# Shaping a nanobody against Rab-34

The surface this nanobody covers on Ras-related protein Rab-34 is made of two helices and neighbouring loops, with greasy patches set among charged side chains.

Target sequence: MNILAPVRRDRVLAELPQCLKKEAALHVRKDFHPRVTCACQEHRTGTVGFKISKVIVVGDLSVGKTCLINRFCKDTFDKNYKATIGVDFEMERFEVLGVPFSLQLWDTAGQERFKCIASTYYRGAQAIIIVFNLNDVASLEHTKQWLTDALKENDPSNVLLFLVGSKKDLSTPAQYSLMEKDALKVAQEIKAEYWAVSSLTGENVREFFFRVAALTFEANVLADVEKSGARHIADVVRINSDDKNLYLTASKKKATCCP

Starting nanobody: QVQLVESGGGLVQAGGSLRLSCAASGSIDSILLAGWYRQAPGKQRELVATIYISGDTEYADSVKGRFTISRDNAKNTVYLQMNSLKPEDTAVYYCRHYAFVGYRVKEYWGQGTQVTVSS

Predicted starting complex, target first:
């Protein structure tokens, strides 16, 4: 008997949500990578089953990280749940290309005020969301240090980067245009995808997190597919198997769907 | 494709100084972070120094205060200034970059440069 509730209909994704600005986007494709689509269609064994992507949210204390997360997660919001476990994160369920997927959003929970953020907060992140305040130039200037601190605990080659300007509702069009120019330069320098959002109005918040979910899912599946390929080469010289990737490897070898 | 080329190694007396350089041969957009590693005969490769995109640096305890890592972003080049050299600093020194090619981060290693410190 399945004890999990159905995923919300707006959380069922069949194609990649669009980026906000092509000038600072990880890519502009509308469709998932063909190898991801192929792997998801081979679900009869369940080898592309539950996927979880850890996403950490960093930035200065005053940029509204918690408000951003709560605005997206408002249907499941519990104002007290974070205090009871000592670690602030939200789990958001999706179904992507027919595969159950969870986005695990980690908030620093104000640890930055103590100038000491636990290394376990950073470890295993598949994406880093660096938040700055669109009305606070200093918060934009601090983004490289936030990136650096997060990278000390992660393999840089496996992490997706997002630069998010918060509190868009507080900017006049002219103020926003000027700040956007500077933010795009920073995003391009650190190779992050740029977004501007308002937690107050909800502007771009859903679109942003849907984009994060889709991209981290794709990266997660691609990593599994590439690991299976490398494992086949290694299997020529050894017998022992590793982790849950065995099912994907076996299914991949016999799959007929993708080139 | 992209190769890292170390230079500046050689023979030096104890107490002397050397400056290592690591330049990319090929097209990379920028360096996200870079490090110097060393491997002495019969030992495992160890991290010596790291420099991040923010300018933050980290050093192994054995070289703190004597070695300085720096970078020139315009040239995509990373340096290691080694002062007060000791015979135990004798090793092959390798540079490693994590660098952007487009929106992808790729890892590159140099072939190494010998540093020999005589007593």
């Amino acid at each position: 008997m399945n004890i999990l509730a159905p995923v919300r209909r707006d959380r069922v994704l069949a194609e990649l949500p669009q980026c906000l600005k092509k000038e600072a986007a990880l890519h502009v494709r509308k469709d998932f990578h063909p190898r991801v689509t192929c792997a998801c269609q081979e679900h009869r064994t369940g080898t592309v089953g539950f996927k979880i992507s850890k996403v950490i949210v960093v930035g200065d204390l005053s940029v509204g990280k918690t408000c951003l997360i709560n605005r997206f997660c408002k249907d499941t919001f519990d104002k007290n749940y974070k205090a009871t476990i000592g670690v602030d994160f939200e789990m958001e369920r999706f179904e992507v290309l027919g595969v159950p997927f969870s986005l695990q959003l980690w908030d620093t929970a104000g640890q930055e005020r103590f100038k000491c953020i636990a290394s376990t907060y950073y470890r295993g992140a598949q994406a880093i969301i660096i938040v700055f305040n669109l009305n606070d130039v200093a918060s934009l200037e601090h983004t490289k240090q936030w990136l650096t601190d997060a990278l000390k605990e992660n393999d840089p080659s496996n992490v997706l980067l997002f630069l998010v300007g918060s509190k868009k509702d507080l900017s006049t069009p002219a103020q926003y245009s000027l700040m956007e120019k500077d933010a795009l330069k920073v995003a391009q320098e650190i190779k992050a995808e740029y977004w501007a959002v308002s937690s107050l109005t909800g502007e771009n918040v859903r679109e942003f997190f849907f984009r994060v979910a889709a991209l981290t899912f794709e990266a997660n599946v691609l990593a599994d597919v590439e690991k299976s390929g490398a494992r086949h080469i290694a299997d020529v010289v050894r017998i022992n198997s590793d982790d849950k990737n065995l099912y994907l490897t076996a299914s991949k070898k016999k799959a007929t769907c993708c080139p | 494709q992209v190769q890292l080329v170390e230079s500046g190694g050689g023979l030096v007396q104890a107490g002397g100084s050397l400056r290592l350089s690591c330049a990319a041969s090929g097209s990379i957009d920028s360096i996200l972070l870079a490090g110097w590693y060393r491997q002495a005969p019969g030992k495992q490769r160890e991290l010596v120094a790291t420099i991040y995109i923010s300018g933050d640096t980290e050093y192994a305890d054995s070289v703190k205060g004597r070695f300085t890592i720096s970078r020139d972003n315009a040239k995509n080049t990373v340096y290691l200034q080694m002062n007060s050299l000791k015979p135990e600093d004798t090793a092959v020194y390798y540079c490693r970059h994590y660098a952007f090619v487009g929106y992808r981060v790729k890892e590159y290693w140099g072939q190494g440069t010998q540093v020999t410190v005589s007593s």

Numbering is sequential along each chain, not by an antibody scheme. All structures and binding effects here are computed, and none is measured. Each variant is built on, and compared with, the best so far: the working design.

## 1. Position 33

Does L to I at position 33 reduce binding to the target?

Prediction: No, it increases it.

In CDR1, L33 rests against target P156. I33 keeps that contact and adds L151, so its branched shape probably fits this nonpolar patch better. The edit carries forward.

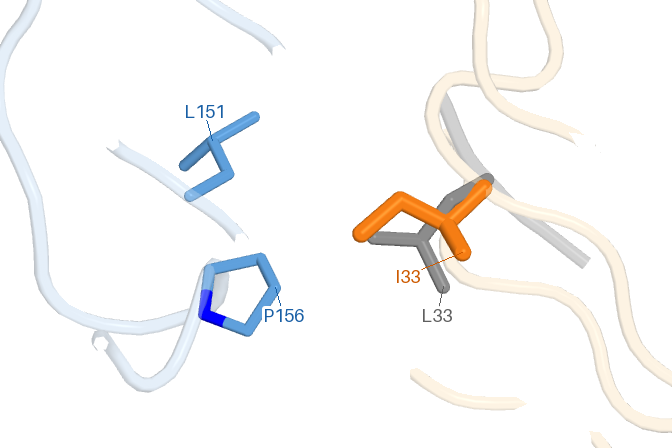
L to I at position 33 near target L151 and P156, with the old side chain gray, the new orange and target residues blue. Each close-up shows one of several predicted models, with close polar atoms joined by dashes; the discussion ignores those that don't recur across predictions.

## 2. Position 100

Does F to W at position 100 weaken or strengthen association with the target?

Prediction: It does neither.

Both CDR3 rings lie against target I190 and K191, though only F100 reaches L161. The larger ring finds no new partner, and F100 stays.

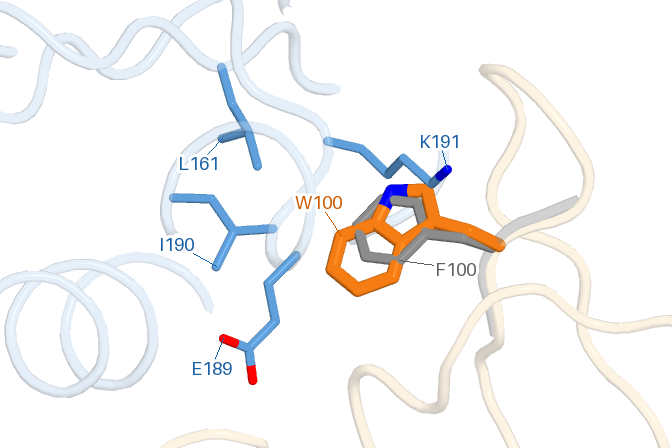
F to W at position 100, with target L161, I190 and K191.

## 3. Positions 54 and 105

Do S to N at position 54 and V to T at position 105 make the binder stickier?

Prediction: No, less sticky.

In CDR2, N54 preserves serine's hydrogen bonds to target Q145 and T148. In CDR3, T105 gives up valine's packing on target P156 and S157 for a backbone hydrogen bond with N158. Binder D29 also loses its salt bridge to target K191. Either edit could be responsible, and both are dropped.

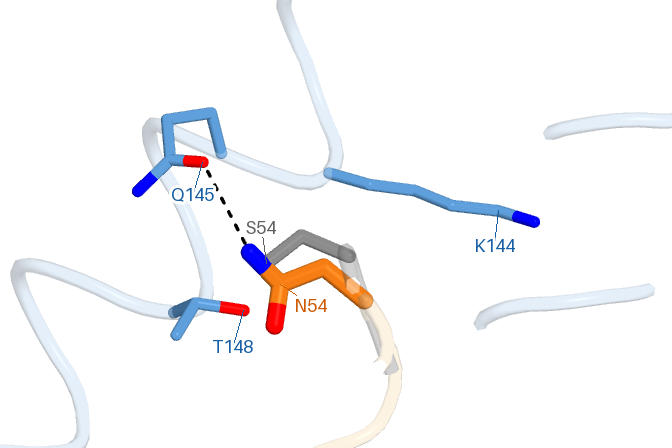
S to N at position 54, with target K144, Q145 and T148.

## 4. Position 32

With L to I at position 32, does the variant bind more tightly than the working design?

Prediction: No, less tightly.

L32 in CDR1 touches target L147 and L151 on a helix, whereas I32 reaches only L151. The same swap that helps next door hurts here, so L32 remains.

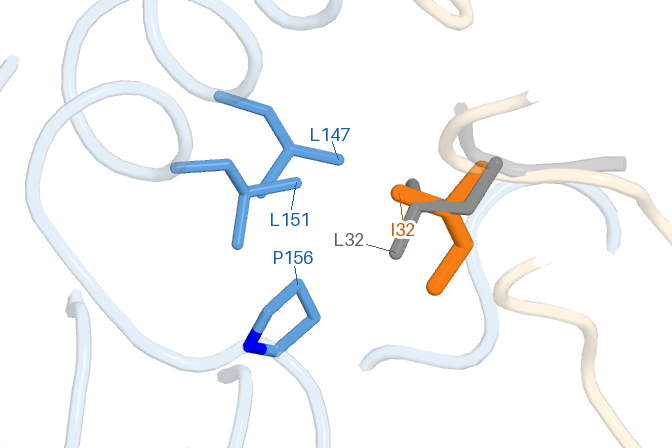
L to I at position 32, with target L147, L151 and P156.

## 5. Position 103

Does Y to L at position 103 reduce binding?

Prediction: Yes, it reduces it.

Y103 in CDR3 lies against target A25 and L26 and hydrogen-bonds to the A25 backbone. Leucine merely grazes L26, suggesting that this loop needs a longer, broader side chain. Y103 is kept.

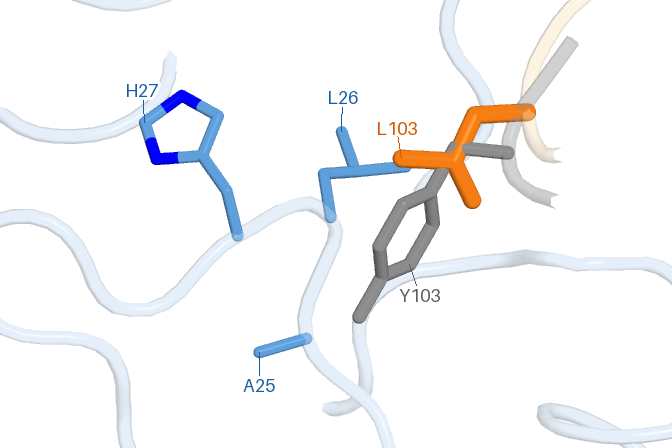
Y to L at position 103, with target A25, L26 and H27.

## 6. Position 105

Does V to Q at position 105 weaken or strengthen the association?

Prediction: It weakens it.

Q105 hydrogen-bonds to the backbone of target V159 but abandons P156 and S157. As with threonine, a polar contact seems a poor trade for valine's close packing. V105 stays.

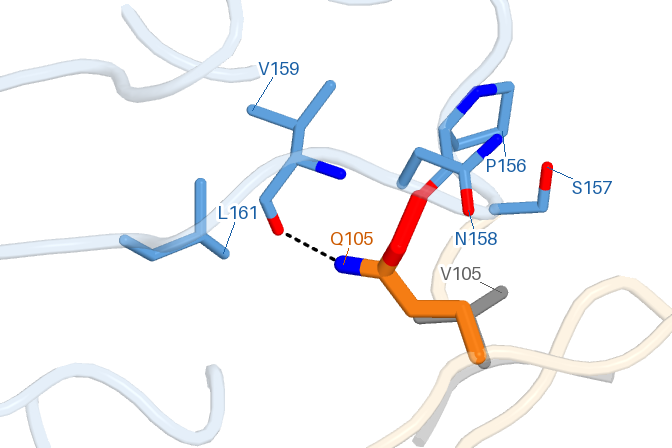
V to Q at position 105, with target P156, S157 and V159.

## 7. Position 32

Does L to P at position 32 make the binder stickier?

Prediction: No, about equally sticky.

Proline loses target L147 and only brushes L151, while binder S54 and D56 gain packing on target T148. Lost contact with L147 therefore cannot alone explain isoleucine's result, and the contacts leave the difference unresolved. L32 is retained.

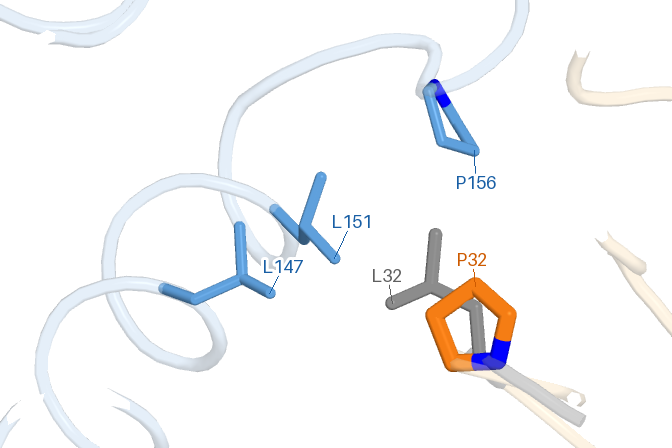
L to P at position 32, with target L147, L151 and P156.

## 8. Position 54

With S to Y at position 54, does the variant bind more tightly than the working design?

Prediction: Yes, more tightly.

Serine hydrogen-bonds to target Q145 and T148. Tyrosine gives up those bonds but keeps touching K144, and it reaches the other helix to pack on I190 and hydrogen-bond to E189. Spanning both helices plausibly explains the gain. Y54 joins the working design.

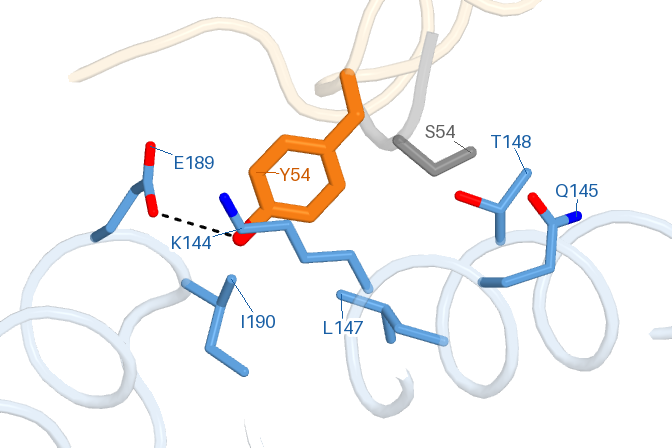
S to Y at position 54, with target K144, E189 and I190.

## 9. Positions 54 and 102

Do Y to N at position 54 and G to W at position 102 reduce binding?

Prediction: Yes, they reduce it.

N54 returns to target Q145 and T148, surrendering E189 and I190. In CDR3, G102 hardly meets target K191, while W102 leans on H27. The broken link between helices may matter, but the edits' effects cannot be separated. Neither is kept.

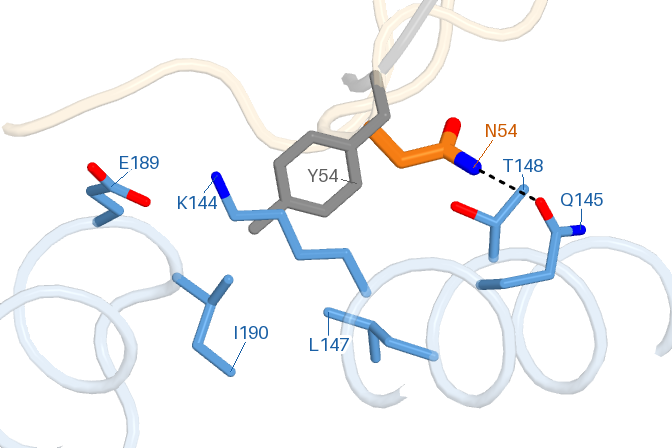
Y to N at position 54, with target Q145, T148, E189 and I190.

## 10. Positions 30 and 56

Do S to N at position 30 and D to E at position 56 weaken or strengthen the association?

Prediction: They strengthen it.

S30 in CDR1 has no lasting partner, whereas N30 hydrogen-bonds to the backbone of target E189. In CDR2, E56 keeps aspartate's packing on target T148 and salt bridge to K152, adding a hydrogen bond to Q145 despite approaching negatively charged D149. Extra reach may help at either position. Both edits carry forward.

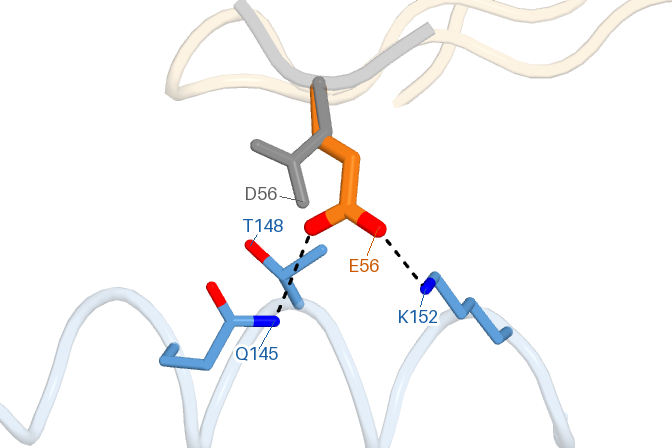
D to E at position 56, with target Q145, T148 and K152.

## 11. Position 102

Does G to R at position 102 make the binder stickier?

Prediction: No, far less sticky.

Glycine barely meets target K191, and arginine finds no stable partner. Binder Y98 and R104 lose hydrogen bonds to target D155 and N158, respectively. Perhaps CDR3 needs glycine's small size or backbone freedom to sit properly. G102 stays.

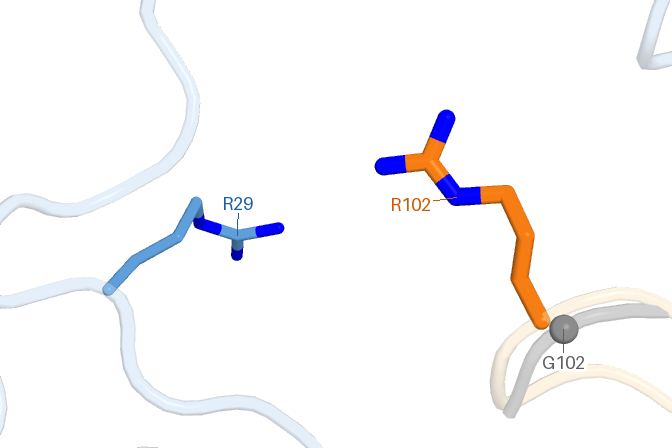
G to R at position 102, with target R29.

## 12. Positions 30 and 103

With N to F at position 30 and Y to F at position 103, does the variant bind more tightly than the working design?

Prediction: No, far less tightly.

F30 lacks asparagine's hydrogen bond to target E189. Y103 by now packs against target L26 and H27, but F103 only skims L26. Binder Y54 also loses E189 and I190. Both edits remove polar groups, and either could drive the loss. Both are discarded.

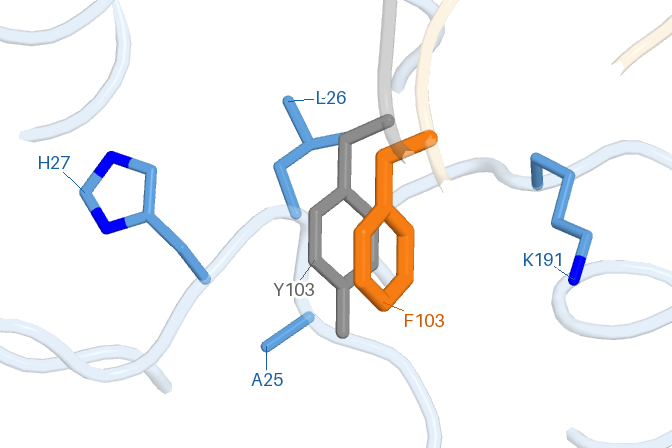
Y to F at position 103, with target A25, L26 and H27.

## 13. Positions 103 and 104

Do Y to W at position 103 and R to N at position 104 reduce binding?

Prediction: No, they increase it.

Where tyrosine meets target L26 and H27, W103 spreads over loop residues A24, A25 and L26 and across to Q188, K191 and A192. N104 has no lasting contact, forfeiting arginine's hydrogen bond to target N158 and salt bridge to E226. Binder N30 also loses its bond to target E189. Tryptophan's broad packing may outweigh these losses, though neither edit is tested alone. Both carry forward.

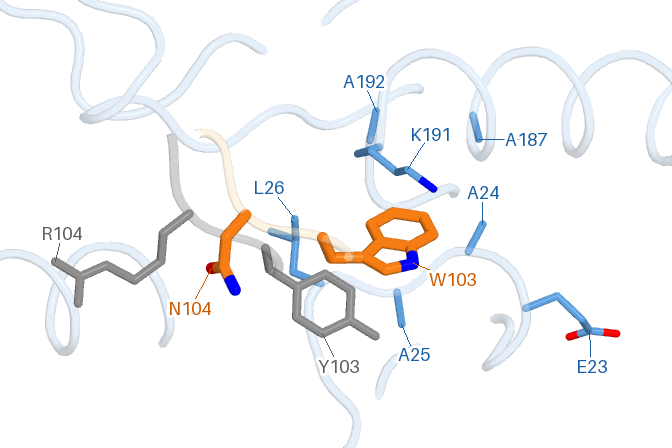
Y to W at position 103 and R to N at position 104, with target A24, A25, L26, K191 and A192.

## 14. Positions 52 and 98

Do Y to L at position 52 and Y to F at position 98 weaken or strengthen the association?

Prediction: They weaken it greatly.

Y52 in CDR2 covers target T148 and K152, while leucine holds only T148. Binder E58 also stops packing on K152. In CDR3, F98 meets target P156 and S157 just as tyrosine does. The contacts point toward position 52, without clearing position 98. Both tyrosines stay.

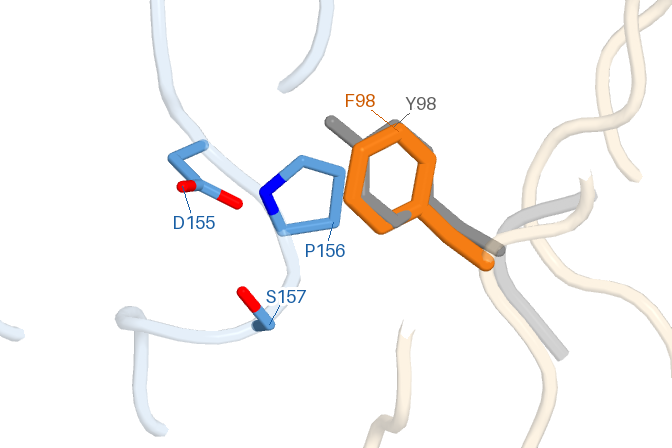
Y to F at position 98, with target D155, P156 and S157.

## What this target wants

The best design overall is variant 13, predicted to bind far better than the start, with a confidently modelled interface.

Final sequence: QVQLVESGGGLVQAGGSLRLSCAASGSIDNILIAGWYRQAPGKQRELVATIYIYGETEYADSVKGRFTISRDNAKNTVYLQMNSLKPEDTAVYYCRHYAFVGWNVKEYWGQGTQVTVSS

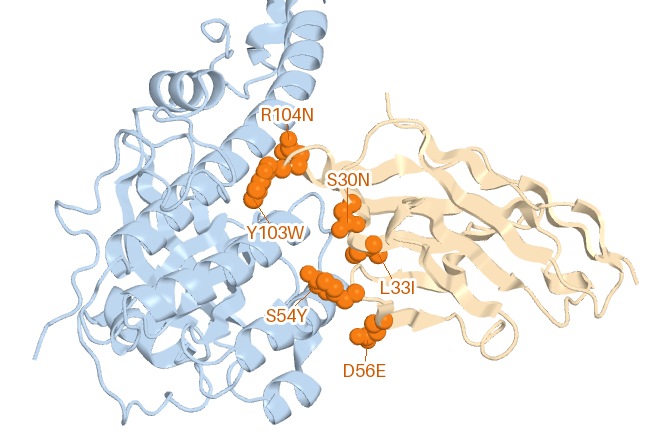
The final complex, with the target pale blue, the binder pale orange and side chains that differ from the start as orange spheres.

Along the helices, the predictions favor binder Y54 spanning target K144, E189 and I190, with Y52 covering T148 and K152. Acidic binder residues E56 and E58 complement target K152, while F100 and D29 rest against K191.

Around target L151 and P156, they favor fitted nonpolar side chains: binder L32, I33 and V105, alongside the ring of Y98. Against target A24 to L26, they favor a broad aromatic, W103, whose gain comes together with N104.

They disfavor isoleucine at binder position 32, leucine at 103, polar replacements at 105 and bulk at 102, especially arginine. A new hydrogen bond is not enough to expect tighter binding when it costs good packing.